The target was the Ras-binding domain (RBD) of mouse Regulator of G-protein signaling 14. The site covered a strand, the loop after it and a neighbouring helix, a surface rich in basic side chains.

Target sequence: TFQLELVGLERVVRISAKPTKRLQEALQPILAKHGLSLDQVVLHRPGEKQPMDLENPVSSVASQTLVLDTP

The binder was an antibody Fv with this starting sequence: VH: QVQLQQSGPRLVRPSQTLSLTCAISGDSISNDITYWSWIRQSPSRGLEWLGRTSTFPTLTNDYAVSVKSRITVNPDTSRNQFTLQLNSVTPEDTALYYCARASSDIERIGAYYFDYWGQGTLVTVSS VL: QSALTQPASVSGSPGQSITISCTGTSSDVENYFHINWYQQHPDKAPKVLLYEVSERPSGVSSRFSGSKSGNTASLTISGLQAEDQADYHCSSETDSDVVVFGGGTKLTVL

Structure prediction before any mutation:
């Protein structure tokens, strides 16, 4: 699992996904719930400006907190 | 309050198709963080997950390997229900059949558990 | 592919703690996550006790706790009560998006 901070909603949720799933697949349920698509968001680590590669597996971010932002 | 009401025959002959229906009240089959599932229980095999469907954002189905060649789970959004069809049944398919909702807590997206169950239908497959 | 293995039965006296195990192979346990535990009284549908190994849904007593070590998940019931006499089932989701249940454990409170 990893934590996801939703900018603008000031909420942190936990994302539970299989470790081999790609980040883009793991984000789909929360994006769908908010009516968003992958091209409308940016995922990054706290305090970093560089967007993350969404092809990375969930295992690469296990137990971390990531930030989901809408530019 | 969510309720799942099952209906269908309780006796099916070998080689026929077992068909059950699960009607949903207090929720929508199109719920965006749910799966609608069929599970059966027998003394010899315990609980056995058969398959599930989700309609949001697109239709998806997952089936247990042991029944994948014989099973279909169909949602019916207009009637807010879903069905189980299990083809070519044998006496080994005799079991208590449940439908169930699997939901994810909004604070733990993707962590599904079965929170509401139908009343159960004991189906006997015999000549 | 491997089923989750639970002991067929366990027993305990009121006030004691008991633990029920749920074991896969080492590769199956690493590929199994979303470990859930369900309680089932006779003639009733199962009711969730824990999900994600150790999380309790609202309304579930803190006497129920869970852990995982290696290829074994455990349900612990503390302060055992007569109403805890029931069947207990673990479940997991595999890498291939199927749900599997353990064989079930009958708990007897003596």

Residues were numbered sequentially along each chain, not by an antibody scheme. All structures and binding effects here came from computation, not measurement.

At the start, heavy-chain E107 and I109 in CDR-H3 formed backbone hydrogen bonds along target R14 and S16. Heavy-chain D32, F56 and I106 met the helix at target A32 and K33, while light-chain E93 and D97 supplied negative charge near target K18 and K21.

## Step 1: heavy-chain I29F, light-chain H34Y

Introducing heavy-chain I29F with light-chain H34Y gave a predicted improvement in binding over the starting design. In CDR-L1, the histidine had rested against target S16 alone. The longer tyrosine also reached target A17 and K18 and hydrogen-bonded to their backbone.

Heavy-chain position 29, in CDR-H1, made no lasting target contact with either side chain, although nearby heavy-chain I33 gained contact with target Q28 and P29. The tyrosine offered the more direct explanation, but neither mutation was tested alone. Both were carried forward in the incumbent, the best design so far.

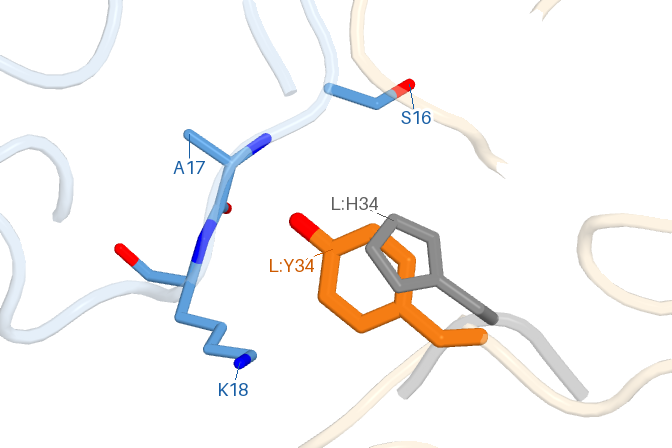
Light-chain H34Y beside target S16, A17 and K18, with the old side chain gray, the new one orange and target residues blue. Here and below, any dashes link polar atoms that lie close in one sampled model; the discussion ignores those that don't recur across predictions.

## Step 2: heavy-chain R108L, light-chain Y34E

With heavy-chain R108L and light-chain Y34E, predicted binding strength was higher than for the incumbent. The CDR-H3 arginine had held its positive charge close to target R14. Leucine kept the packing there without the charge and also lay against target S16, while light-chain E55 gained a salt bridge to target R14.

Light-chain E34 gave up the tyrosine's hydrogen bonds and only grazed target K18. Relief of charge repulsion plausibly outweighed that loss, though an added acid may also have suited this basic site. Both mutations were kept.

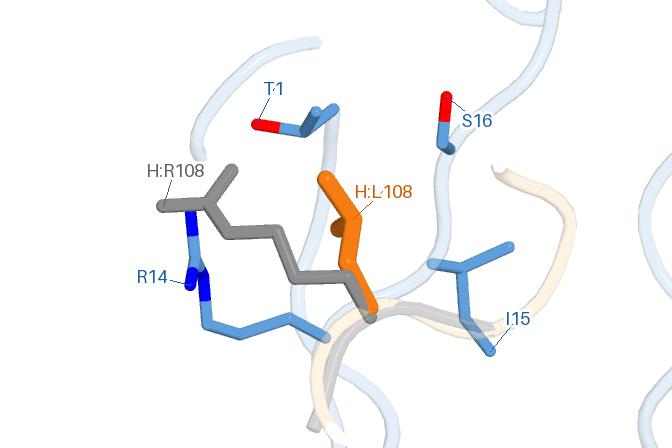
Heavy-chain R108L with target T1, R14, I15 and S16.

## Step 3: light-chain E55Q

As a variant of the incumbent, light-chain E55Q was modelled as an about equally effective binder. The neutral amide in CDR-L2 lost the salt bridge to target R14, while light-chain Y32 picked up contacts with target A17, K18 and P19. Either the bridge contributed little or those contacts compensated. The mutation was not kept.

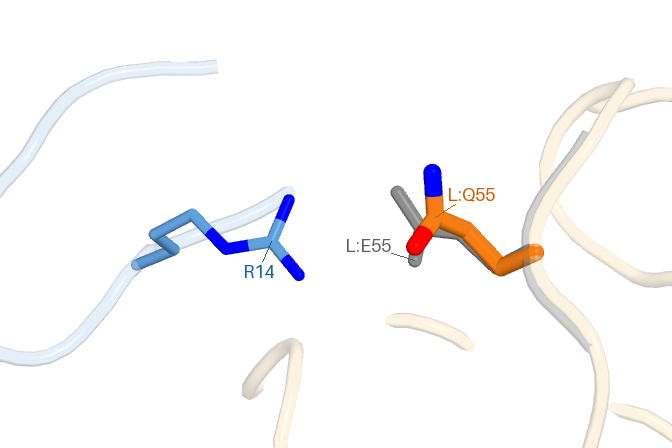
Light-chain E55Q next to target R14.

## Step 4: heavy-chain P57T

The heavy-chain P57T variant was predicted to associate with the target about as readily as the incumbent. The CDR-H2 proline had only brushed target Q28, and threonine made no persistent contact, as suited a peripheral position. Other shifts, including a salt bridge from heavy-chain E107 to target R11, brought no net benefit. Proline stayed.

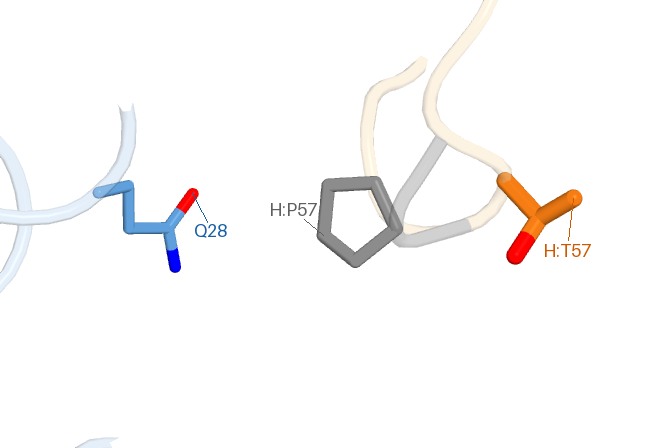
Heavy-chain P57T near target Q28.

## Step 5: heavy-chain I33V

In computed binding, the heavy-chain I33V variant was essentially unchanged. Isoleucine in CDR-H1 had covered target Q28, P29 and A32 on the helix. Valine, one carbon smaller, retained only target Q28, which heavy-chain P57 now also leaned on. This patch apparently tolerated a little less hydrophobic bulk, and the incumbent stood.

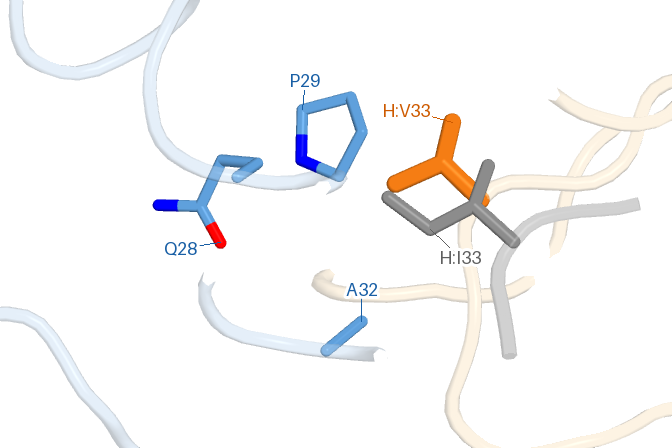
Heavy-chain I33V with target Q28, P29 and A32.

## Step 6: heavy-chain L108R and I109A

For the variant with heavy-chain L108R and I109A, predicted binding deteriorated sharply. Arginine again placed a positive charge beside target R14. The salt bridges from light-chain E55 to target R14 and from light-chain D97 to target K21 both disappeared.

Alanine preserved the backbone hydrogen bonds and the contact with target P29 and I30, but no longer reached target I15 or K33. Repulsion, lost packing or both could have been responsible, and this step could not separate them. The pair was dropped.

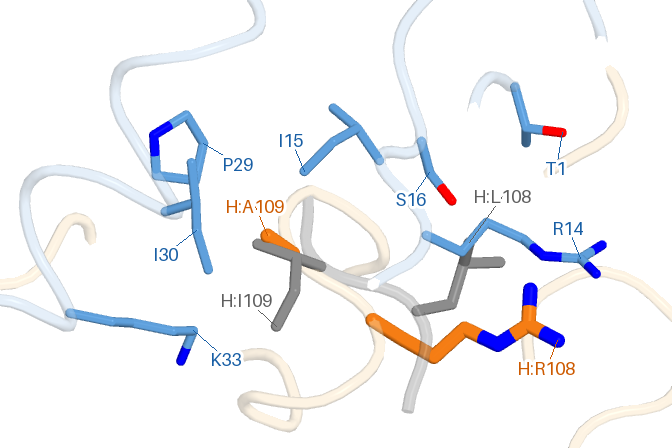
Heavy-chain L108R and I109A among target R14, I15, S16, P29, I30 and K33.

## Step 7: heavy-chain N31V, light-chain F33E

Introducing heavy-chain N31V and light-chain F33E produced no clear shift in predicted binding. Heavy-chain position 31 only skimmed target A32 with either residue. The light-chain phenylalanine had lain against target K18 and P19, whereas glutamate made just a glancing contact with target T1.

Light-chain Y32 and E34 took over the contacts with target P19 and K18, respectively, suggesting that neighbours in CDR-L1 could cover for the missing ring. Neither mutation was retained.

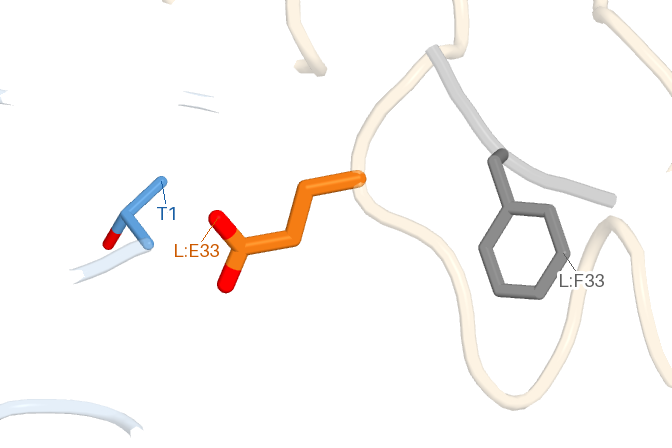
Light-chain F33E near target T1, with the old binder laid onto the new pose.

## Step 8: heavy-chain L108R, light-chain F33Y

With heavy-chain L108R and light-chain F33Y, modelled binding strength was lower than for the incumbent. Tyrosine sat against target K18 and P19 just as phenylalanine had. Arginine brought like charges together at target R14, which again lost its salt bridge to light-chain E55. Since the aromatic swap preserved its contacts, the arginine was the likelier cause, though it was not isolated. Both were discarded.

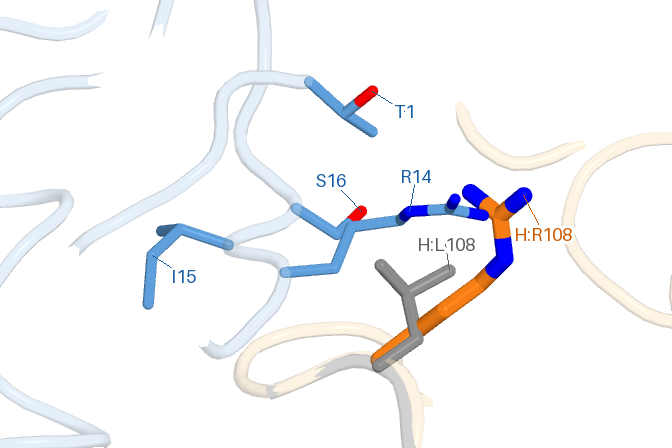
Heavy-chain L108R beside target T1, R14, I15 and S16.

## Step 9: heavy-chain A111T

As a variant of the incumbent, heavy-chain A111T was predicted to be a weaker binder. Both side chains made only marginal contact with target S16, so the local contacts did not explain the decline. The bulkier, branched threonine may have shifted CDR-H3 or the overall fit: heavy-chain I109 gained contact with target V13, and light-chain D97 lost its salt bridge to target K21. Alanine stayed.

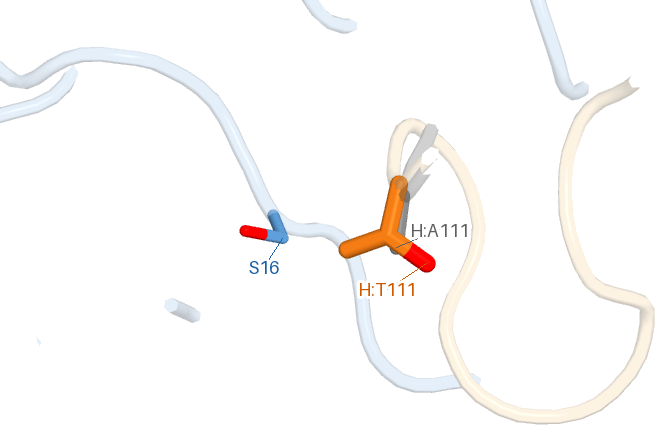
Heavy-chain A111T next to target S16.

## Step 10: light-chain D95W

The light-chain D95W variant was expected to associate about as readily as the incumbent. Aspartate in CDR-L3 had hydrogen-bonded to target T20, and tryptophan rested against that residue instead. Trading a polar contact for a large ring appeared roughly even, and the mutation was not adopted.

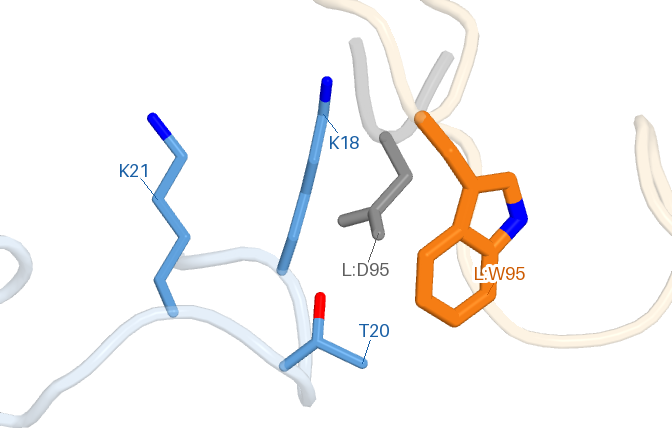
Light-chain D95W with target K18, T20 and K21.

## Step 11: heavy-chain I109A

In predicted binding, the heavy-chain I109A variant was improved. Alanine gave up contact with target I15 and K33, but kept the backbone hydrogen bonds to target R14 and S16 and the packing against target P29 and I30. Heavy-chain S104 gained a backbone hydrogen bond to target K33, and heavy-chain I106 settled against target K33 and H34.

The smaller side chain may have let the rest of CDR-H3 fit the helix better. The same mutation had accompanied heavy-chain L108R in step 6, so that large decline pointed to the arginine or the combination, not alanine alone. Heavy-chain I109A joined the incumbent.

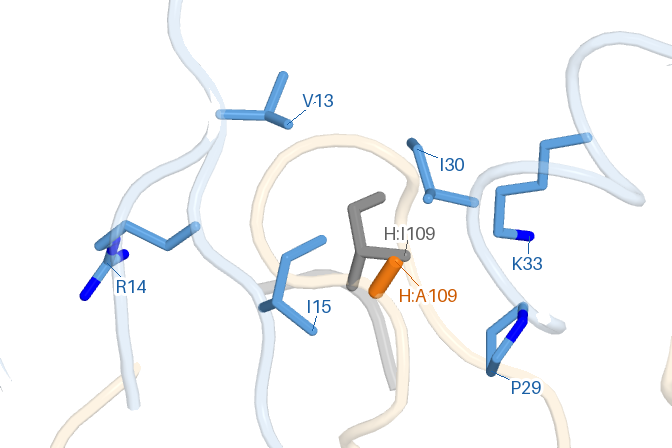
Heavy-chain I109A among target V13, R14, I15, P29, I30 and K33.

## Step 12: heavy-chain F56V and I106Q

For the variant with heavy-chain F56V and I106Q, computed binding deteriorated slightly. Valine in CDR-H2 scarcely reached target A32, which phenylalanine had covered. Glutamine in CDR-H3 only grazed target K33, where isoleucine had packed against both target K33 and H34. Heavy-chain E107 also lost its backbone hydrogen bond to target R14.

Thinner hydrophobic cover of the helix was a reasonable explanation, with each mutation's share unknown. Neither was kept.

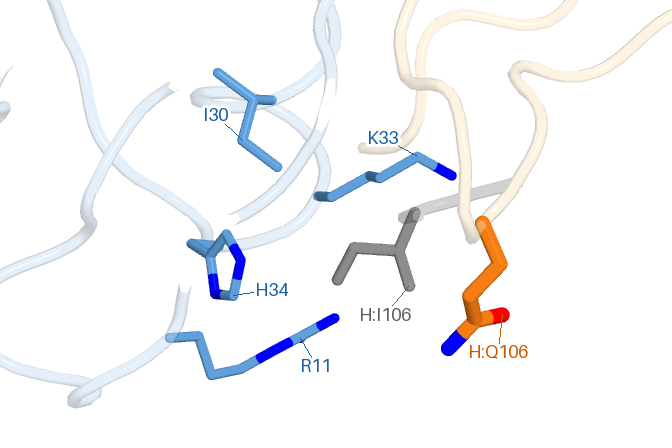
Heavy-chain I106Q with target R11, I30, K33 and H34.

## Step 13: heavy-chain L108R and A109I

Introducing heavy-chain L108R and A109I, the starting residues at both positions, gave a decline in predicted binding. Arginine once more sat near the like charge of target R14. Isoleucine regained target I15, but target K33 lost its salt bridge to heavy-chain D32 and its hydrogen bond with heavy-chain S104. The result fitted both renewed repulsion and a poorer seat on the helix. The incumbent was retained.

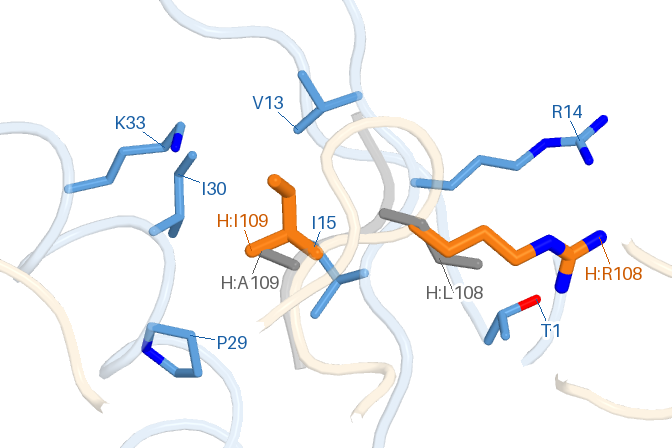
Heavy-chain L108R and A109I among target V13, R14, I15, P29, I30 and K33.

## Step 14: light-chain E55D

With light-chain E55D, predicted binding strength was about level with the incumbent. The shorter acid still formed the salt bridge to target R14. Light-chain Y32 gained contacts along target S16 to K18, while light-chain F33 released target K18. Together with step 3, this suggested that neither length nor charge was critical at light-chain position 55. Glutamate stayed.

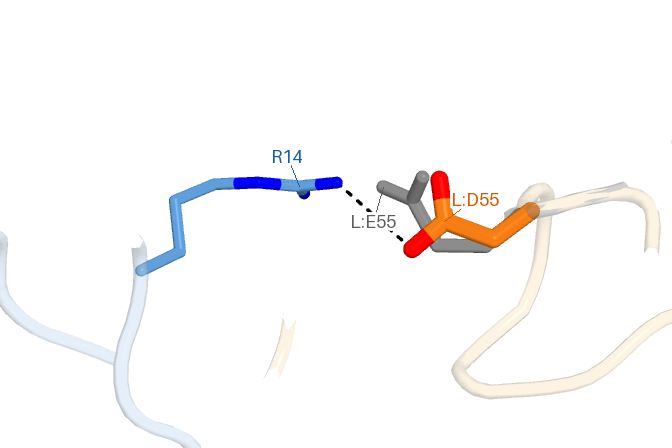
Light-chain E55D next to target R14.

## The final design and what the predictions favored

The best design was the incumbent from step 11, carrying heavy-chain I29F, R108L and I109A and light-chain H34E relative to the start. It was predicted to bind far better than the starting design, with moderate confidence in the modelled interface.

Final sequence: VH: QVQLQQSGPRLVRPSQTLSLTCAISGDSFSNDITYWSWIRQSPSRGLEWLGRTSTFPTLTNDYAVSVKSRITVNPDTSRNQFTLQLNSVTPEDTALYYCARASSDIELAGAYYFDYWGQGTLVTVSS VL: QSALTQPASVSGSPGQSITISCTGTSSDVENYFEINWYQQHPDKAPKVLLYEVSERPSGVSSRFSGSKSGNTASLTISGLQAEDQADYHCSSETDSDVVVFGGGTKLTVL

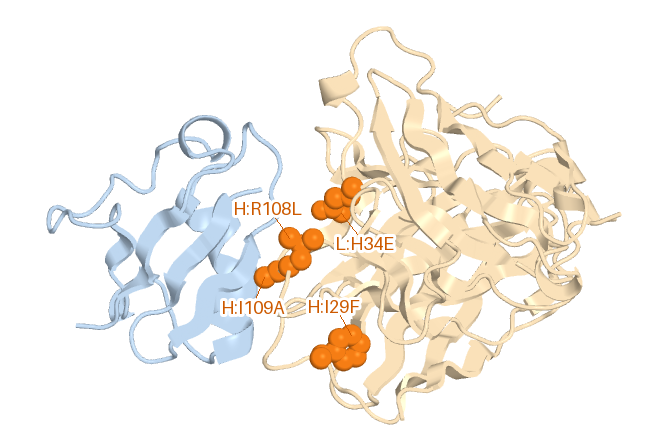
The whole final complex, with the target pale blue, the binder pale orange and side chains that differ from the start as orange spheres.

The predictions favored a CDR-H3 that paired its backbone with target R14 and S16 through heavy-chain positions 107 and 109. Its preferred side chains were an uncharged leucine at heavy-chain 108 and small alanines at heavy-chain 109 and 111. Hydrophobic heavy-chain I33, F56 and I106 covered the helix.

Acidic residues met the surrounding positive charges: heavy-chain D32 at target K33, heavy-chain E107 at target R11, light-chain E93 at target K18, and light-chain D97 at target K18 and K21. These were never mutated, so their importance was inferred from contacts alone. Light-chain positions 33, 55 and 95 and heavy-chain positions 31, 33 and 57 each tolerated substitution without a predicted gain.

Above all, the predictions argued against arginine at heavy-chain 108, facing target R14: every variant that restored it fared worse, though always alongside a second mutation. They also disfavored threonine at heavy-chain 111 and, more mildly, the joint loss of hydrophobic contact at heavy-chain 56 and 106.